# Substitutions in a minibinder against a Spirochaetota nucleotidyltransferase domain

The target was the polymerase beta nucleotidyltransferase domain-containing protein from a Spirochaetota bacterium.

Target sequence: MKRLTPYEETVIRSFIEYFSSFSMIGSIVLYGSRSKGISNEYSDVDIAVVVDKVSHVKDIEKKIEEWNISKSPEILIHFLVINEDGLHKTEIGREILKGDILWSKQHRVQTTSST

Starting binder: NDKLSKEELREMLRIMKEVSEELKKEGSGLVVEVEVDENGEPVPKRVKGTLREAREFFRIVQRRLGTPRQRKALVRLYKKVMAELLEQENQ

The two are predicted to dock like this:
Amino acid sequence: MKRLTPYEETVIRSFIEYFSSFSMIGSIVLYGSRSKGISNEYSDVDIAVVVDKVSHVKDIEKKIEEWNISKSPEILIHFLVINEDGLHKTEIGREILKGDILWSKQHRVQTTSST
Amino acid sequence: NDKLSKEELREMLRIMKEVSEELKKEGSGLVVEVEVDENGEPVPKRVKGTLREAREFFRIVQRRLGTPRQRKALVRLYKKVMAELLEQENQ
Repeated sequence: MKRLTPYEETVIRSFIEYFSSFSMIGSIVLYGSRSKGISNEYSDVDIAVVVDKVSHVKDIEKKIEEWNISKSPEILIHFLVINEDGLHKTEIGREILKGDILWSKQHRVQTTSST
Repeated sequence: NDKLSKEELREMLRIMKEVSEELKKEGSGLVVEVEVDENGEPVPKRVKGTLREAREFFRIVQRRLGTPRQRKALVRLYKKVMAELLEQENQ
């Protein structure tokens, strides 16, 4: 079963390209029914944005909504911004930890001055 | 065709009212009053609350809608509501 439609993949790729440059964002995770393979094309698209500190949660939430309005995708993606403590200390955080990591700062290949 | 049927519109508005009442019992301060324009499109009339409250409302409504046309109309309404709430924060 496909996790995402081609259009959803395009929208999410654009989201990741923009937000992966934010230093306080450590990972972007697909969770919920789309990650569990029990979804259809009309199911929620649940995306978690994991930030390093709780103090960044509200600012990143605002920037995501500004991005939504600016790009105006024809789908509704359900964003949840959570910090590392929330990820490990809450039921929703445990669900996110079981999700599909779409982007992670730690999983990127270093291509800089070490050549 | 993206235009809502009369039945689809009525059901969408009913679901929105039900979800609003449920969230109010849980302490939500969200207000999303909707009117219907000359094209049969639901548009915001009065909006109050936080972005987080609005996201939760629309997430629940979306899960309960039954047709693709209703879901597309909800996305259009969501964008207008969120734009209005963001504008209010800049006041």

All structures and outcomes below were predicted computationally, and none was checked by experiment.

## Design 1: Q62F, Y78F, K79R

Binder Q62, in helix 2, lay against target L76 and hydrogen-bonded to H78. In helix 3, Y78 touched target L76 and hydrogen-bonded to E65, while K79 hydrogen-bonded to target S72. Grafting Q62F, Y78F and K79R onto the starting binder loosened its predicted grip. The complex could not be modelled reliably, perhaps because phenylalanine cannot supply the hydrogen bonds of Q62 and Y78. The starting binder remained the running best.

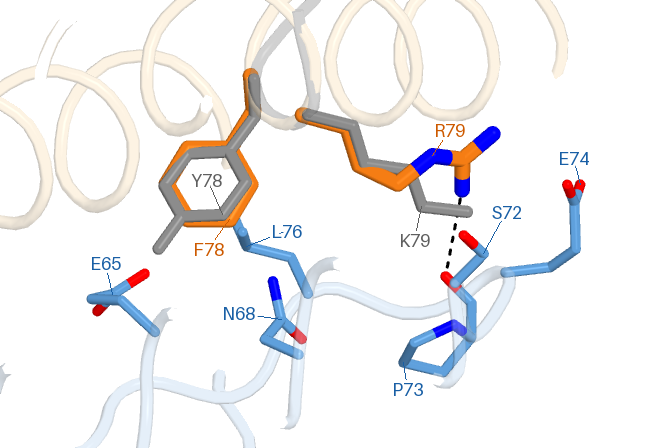
K79R and Y78F near target E65, S72 and L76, with old side chains gray, new ones orange and target residues blue. Each close-up shows one of several predicted models, with close polar atoms joined by dashes; the text follows the consensus of the predictions, so the two can differ.

## Design 2: Q62Y, Y78R

Tyrosine replaced binder Q62, beside target L76 and H78, and arginine replaced Y78, beside target E65 and L76. In this variant, the binder's predicted hold was far stronger, and it became the running best.

Both new residues packed against target L76. Y62 gave up the H78 contact, while R78 formed a salt bridge with E65, plausibly suiting that carboxylate better than a neutral hydroxyl had. Binder R71 also gained a hydrogen bond to the target's Y42 backbone, and N90 one to target K62.

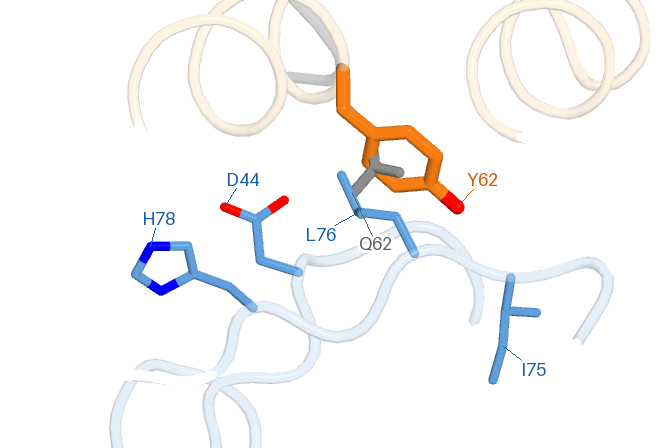
Q62Y beside target D44, I75, L76 and H78.

## Design 3: V75S, L86M, E89F

Along helix 3, V75 rested on target E74, I75 and L76, L86 lay against target K62, E65 and E66, and E89 grazed K62. Together, V75S, L86M and E89F seemed to hurt predicted binding badly and were dropped. No dependable binding arrangement emerged. Small, polar serine may have forfeited valine's nonpolar packing, though the other substitutions could have contributed.

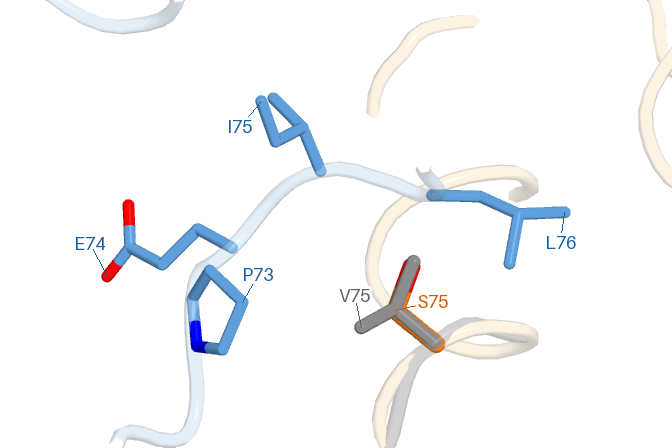
V75S overlaid on the earlier pose, near target E74, I75 and L76.

## Design 4: V34I, R78Y

Binder V34, in strand 1, had no lasting target contact, whereas R78 paired with target E65 and touched L76. Introducing V34I and R78Y into the running best greatly loosened its modelled grip, so neither was kept.

Y78 still touched L76 but offered E65 a hydrogen bond in place of the salt bridge. Binder R59 lost its salt bridge to target D46, and R55 shifted its packing from target E61 to E65. Since I34 stayed off the interface, the lost charge at position 78 was the likelier cause.

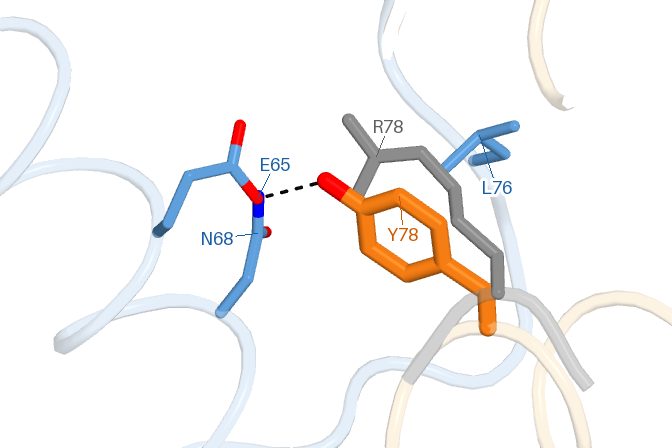
R78Y beside target E65, N68 and L76.

## Design 5: R55K, R78I

Binder R55, in helix 2, formed salt bridges with target E61 and E65, sharing the latter with R78. In the R55K/R78I variant, the computed hold was far weaker, and the running best stood. The binder's placement was uncertain. Lysine preserved a positive charge and isoleucine did not, which again suggested position 78.

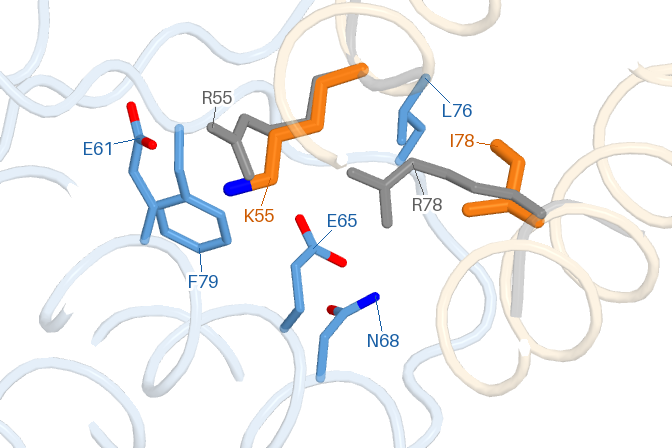
R55K and R78I overlaid on the earlier pose, near target E61, E65 and L76.

## Design 6: D2N, R55S

Binder D2 sat in a loop without a steady target partner, while R55 bridged target E61 and E65. D2N with R55S seemed to help predicted binding, and both were carried forward.

N2 stayed off the interface, and S55 only brushed target E65, H78 and F79. Binder R52, however, now packed against target E61 and hydrogen-bonded to the V81 backbone. A smaller neighbor may have let R52 settle closer, outweighing the loss of R55's salt bridges and of the links from binder R59 and R71 to target D46 and Y42, respectively.

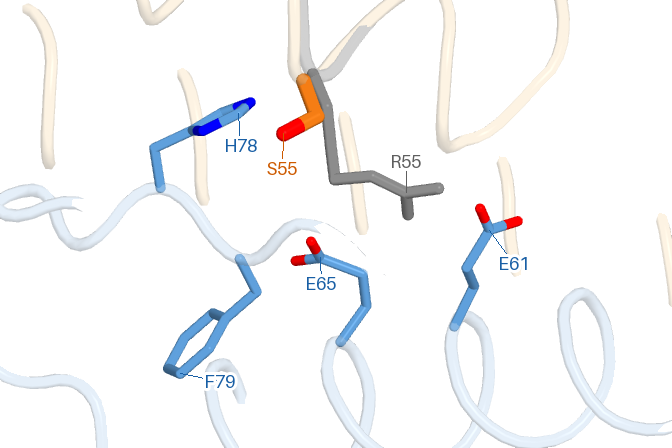
R55S among target E61, E65, H78 and F79.

## Design 7: R59T, K79Y

In helix 2, R59 leaned on target H78. Binder K79 touched target I69 and hydrogen-bonded to S72. Adding R59T and K79Y to the running best loosened its predicted grip, and the pair was set aside.

T59 retained the H78 contact, and Y79 spread over target N68, I69, S72 and P73, hydrogen-bonding to the P73 backbone. But binder R52 lost its E61 packing and V81 bond, and R78 came off target L76. Accommodating the ring may have disturbed these other contacts.

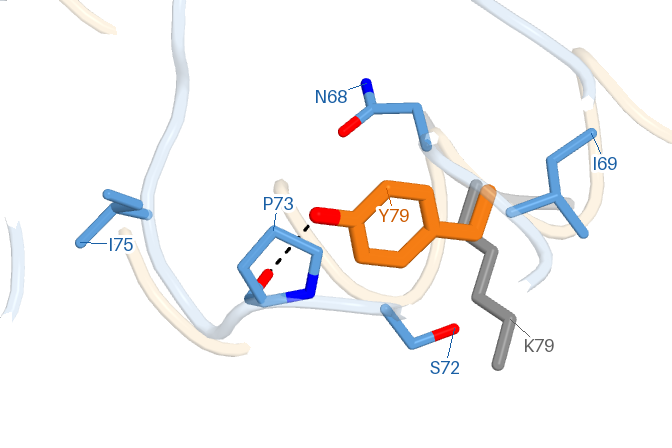
K79Y beside target N68, I69, S72 and P73.

## Design 8: F58M, R59T, L74A

In helix 2, F58 grazed target L76 and R59 rested on target H78. L74, in helix 3, made no steady target contact. In the F58M/R59T/L74A variant, the modelled hold was stronger, making it the running best.

The new residues had the same contacts as the old. Elsewhere, binder Y62 and R71 gained hydrogen bonds to the target's Y42 backbone and R63 gained a salt bridge to target D46, although R52 stopped packing against target E61. Reduced bulk may have eased the approach to the Y42–D46 stretch, but no single substitution could be credited.

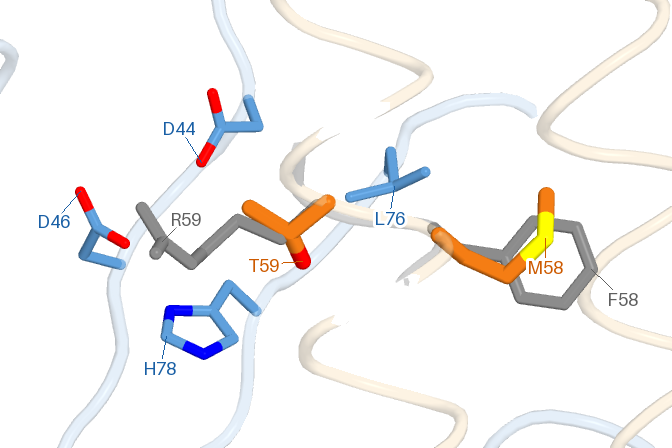
R59T and F58M near target D44, D46, L76 and H78.

## Design 9: S55N, R78W

Binder S55 lightly touched target H78 and F79, and R78 engaged target E65 and L76. S55N with R78W appeared to damage predicted binding severely, and neither was retained. The resulting geometry was too uncertain to read contacts from. Tryptophan could not form the E65 salt bridge and may also have crowded the site.

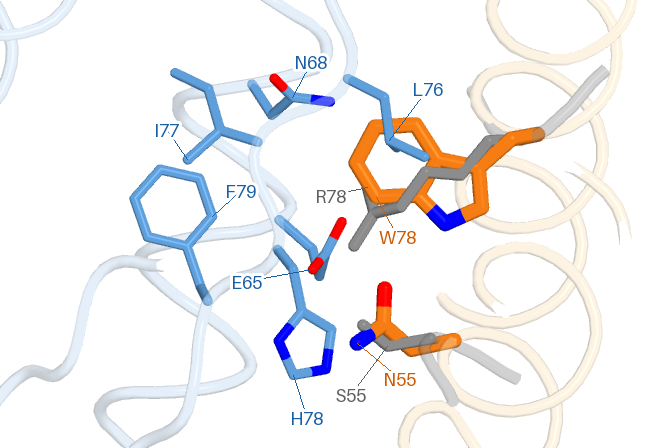
R78W and S55N near target E65, L76, H78 and F79.

## Design 10: T59E, R63M

In helix 2, T59 touched target H78, and R63 formed salt bridges with target D44 and D46. Grafting T59E and R63M onto the running best sharply loosened its computed grip, so both were discarded. No trustworthy complex was obtained. Removing a positive charge and adding a negative one probably clashed with this acidic patch.

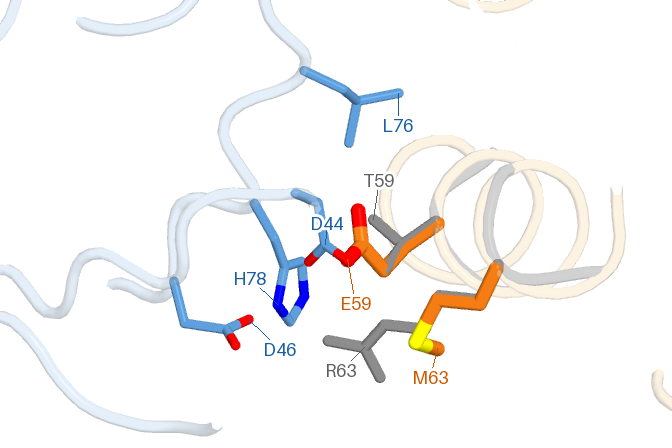
T59E and R63M overlaid on the earlier pose, near target D44, D46 and H78.

## Design 11: R63L, E89R

Binder R63 paired with target D44 and D46, while E89, late in helix 3, skimmed target K62. In the R63L/E89R variant, the predicted hold was much weaker, and the running best was unchanged. The binding mode was unresolved. Leucine's inability to pair with the aspartates was a likely cause, and R89 may also have repelled K62.

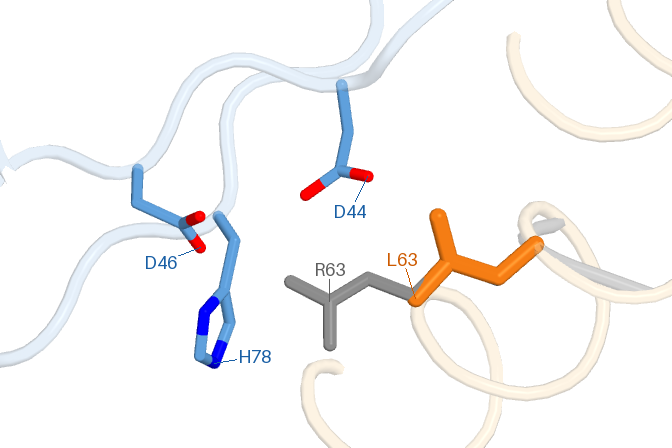
R63L overlaid on the earlier pose, near target D44, D46 and H78.

## Design 12: L51Y, Y62I

In helix 2, L51 lay against target K62 and E65. Binder Y62 contacted target Y42, D44 and L76 and hydrogen-bonded to the Y42 backbone. L51Y plus Y62I seemed very harmful to modelled binding and went no further. The binder could not be placed with confidence. Isoleucine lacks tyrosine's reach and hydroxyl, and a ring at position 51 may have been too large, so either could have been responsible.

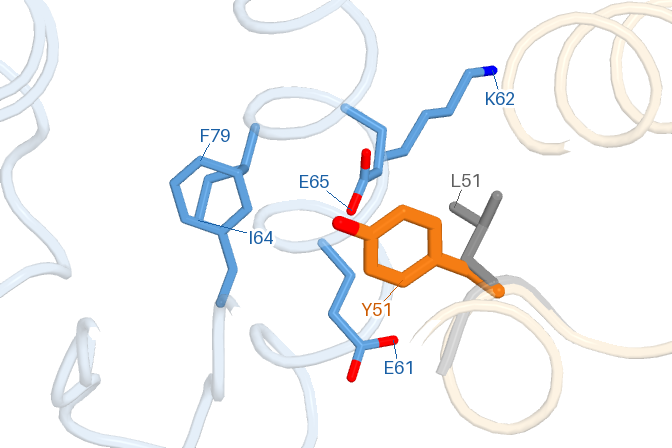
L51Y overlaid on the earlier pose, near target E61, K62 and E65.

## Design 13: M58I, R78P, L86V

Binder M58 brushed target L76, R78 paired with target E65, and L86 covered target K62, E65 and E66. Putting M58I, R78P and L86V into the running best greatly loosened its predicted grip, and all were dropped. No reliable interface emerged. Proline removed the charge and probably distorted helix 3, while valine may have been too short to replace leucine.

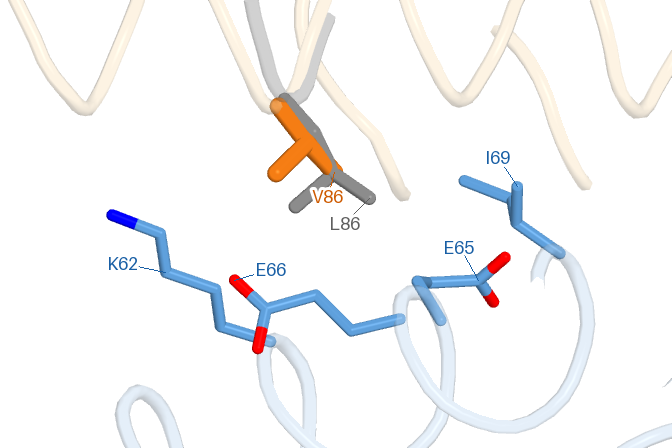
L86V beside target K62, E65, E66 and I69.

## Design 14: R63K, R78Y

Binder R63 formed salt bridges with target D44 and D46, as R78 did with target E65. In the R63K/R78Y variant, the computed hold was far weaker, so the arginines stayed.

K63 touched D44 without bridging either aspartate. Y78 packed against target E65 and L76, with a hydrogen bond to E65. Binder Y62 lost its bond to target Y42 and its D44 packing, and P68 left Y42. Lysine apparently could not reproduce arginine's broad charged end, but its cost was unclear because R78Y had also fared poorly in design 4.

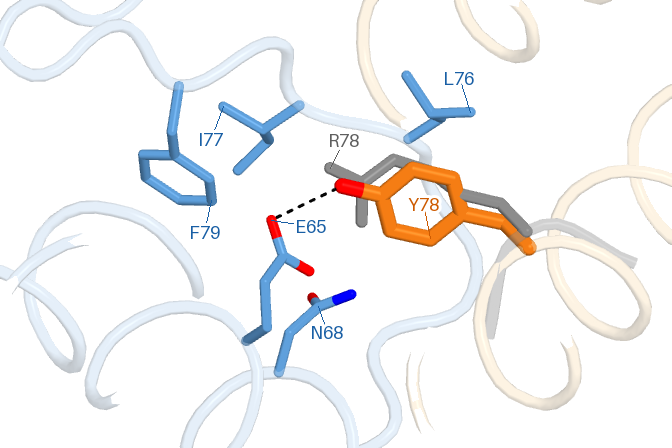
R78Y among target E65, N68, L76 and F79.

## Design 15: K79N, N90R

In helix 3, K79 rested on target S72, and N90 hydrogen-bonded to target K62. K79N with N90R seemed to hurt predicted binding greatly, and neither was adopted.

N79 instead hydrogen-bonded to target N68, and R90 formed a salt bridge with target E66. Binder L51 lost contact with target E65, and R71 lost its bond to target Y42. These exchanges did not clearly explain so large a decline.

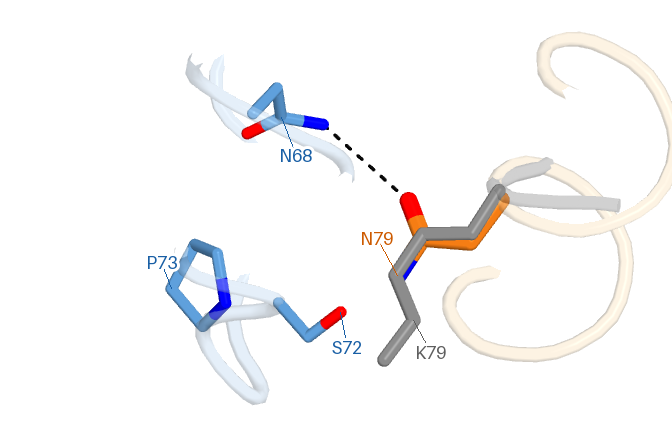
K79N beside target N68, S72 and P73.

## Design 16: R78L, A83D

Binder R78 engaged target E65 and L76, while A83, further along helix 3, just reached target I69. Grafting R78L and A83D onto the running best loosened its modelled grip severely, and both were abandoned. The docking remained uncertain. Leucine could not pair with E65, and aspartate may have been unwelcome beside nonpolar I69.

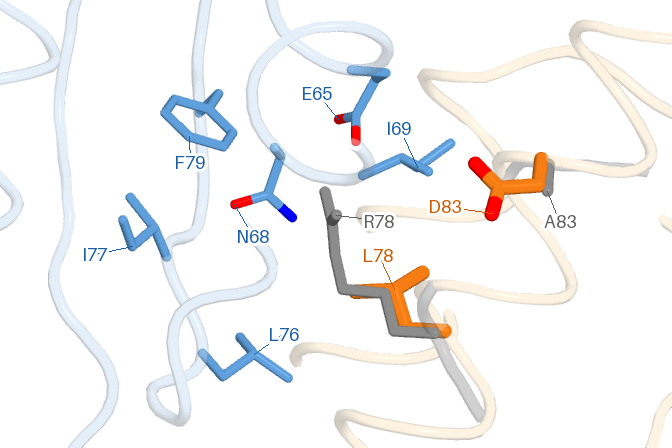
R78L and A83D overlaid on the earlier pose, near target E65, I69 and L76.

## Design 17: T59L, K79L, N90D

Binder T59 touched target H78, K79 touched target S72, and N90 hydrogen-bonded to target K62. In the T59L/K79L/N90D variant, the predicted hold was essentially unchanged, and the running best was kept.

L59 reached target D44 as well as H78, L79 covered target N68, I69 and S72, and D90 formed a salt bridge with K62. These gains may have been offset as binder L51 stopped packing against target E65, and R63 against target D44.

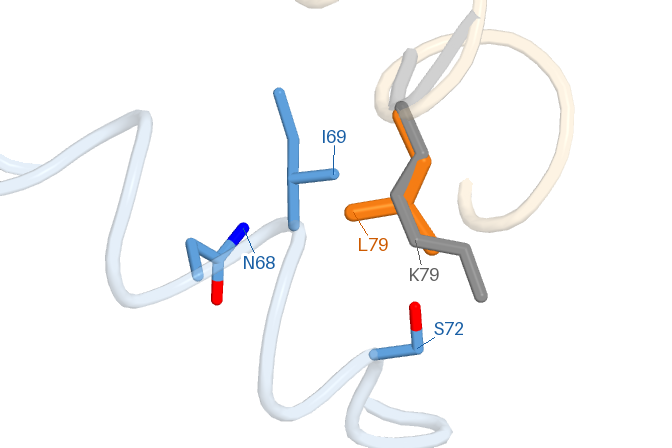
K79L beside target N68, I69 and S72.

## Design 18: R78D, K79E

R78D and K79E reversed the charges of the binder residues facing target E65 and S72, respectively. The pair appeared to hurt computed binding badly and was not kept. No convincing bound arrangement was found, probably because repulsion replaced attraction at E65, on an already acidic surface.

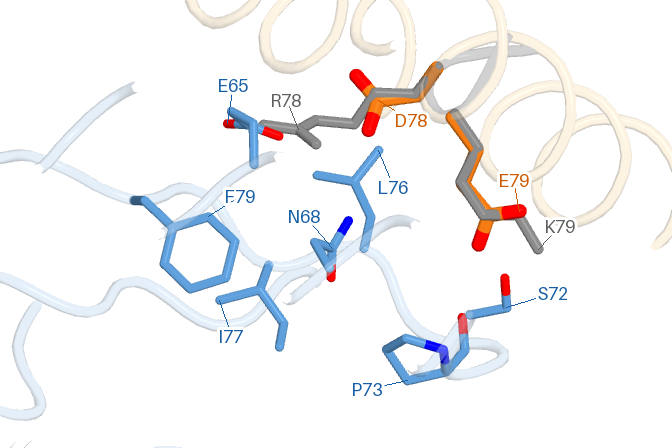
R78D and K79E overlaid on the earlier pose, near target E65, S72 and L76.

## What the predictions favored

Design 8 was the best overall, with far better predicted binding than the starting binder. It carried Q62Y and Y78R from design 2, D2N and R55S from design 6, and its own F58M, R59T and L74A.

Final binder: NNKLSKEELREMLRIMKEVSEELKKEGSGLVVEVEVDENGEPVPKRVKGTLREASEFMTIVYRRLGTPRQRKAAVRLRKKVMAELLEQENQ

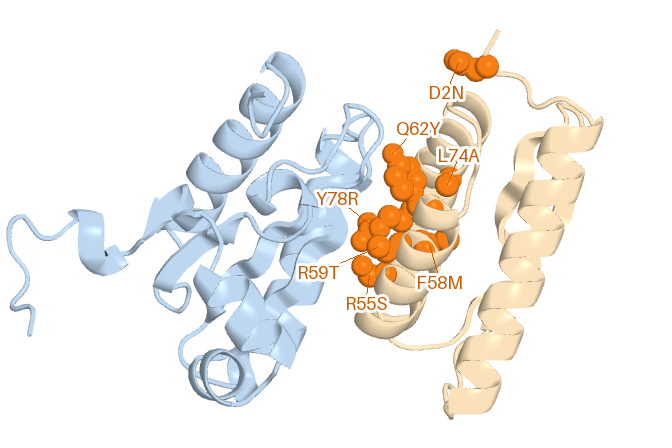
The final complex, with the target pale blue, the binder pale orange and side chains that differ from the start as orange spheres.

The predictions favored arginines facing the target's acidic groups: binder R78 at target E65, R63 at target D44 and D46, and R52 at target E61. Support was strongest for R78, since every design that replaced it fared far worse, although it was never changed alone. R52 was never varied.

Around these charges, the favored binder had a tyrosine at position 62, spanning target Y42, D44 and L76, and nonpolar packing from V75 onto target E74–L76 and from L51, M82 and L86 onto the target helix bearing E65. Binder P68 and R71 added contacts with target Y42. Smaller side chains at positions 55, 58, 59 and 74 accompanied predicted gains, possibly by letting neighbors engage. Positions 59, 79 and 90, facing target H78, S72 and K62, accepted leucine, leucine and aspartate together, without net benefit.

The predictions disfavored designs that removed R63 or R78, put acidic residues opposite the target's carboxylates, or introduced serine at position 75 or proline into helix 3. New local contacts, such as those of binder Y79, brought no predicted advantage in designs 7, 15 and 17, where established contacts were lost elsewhere.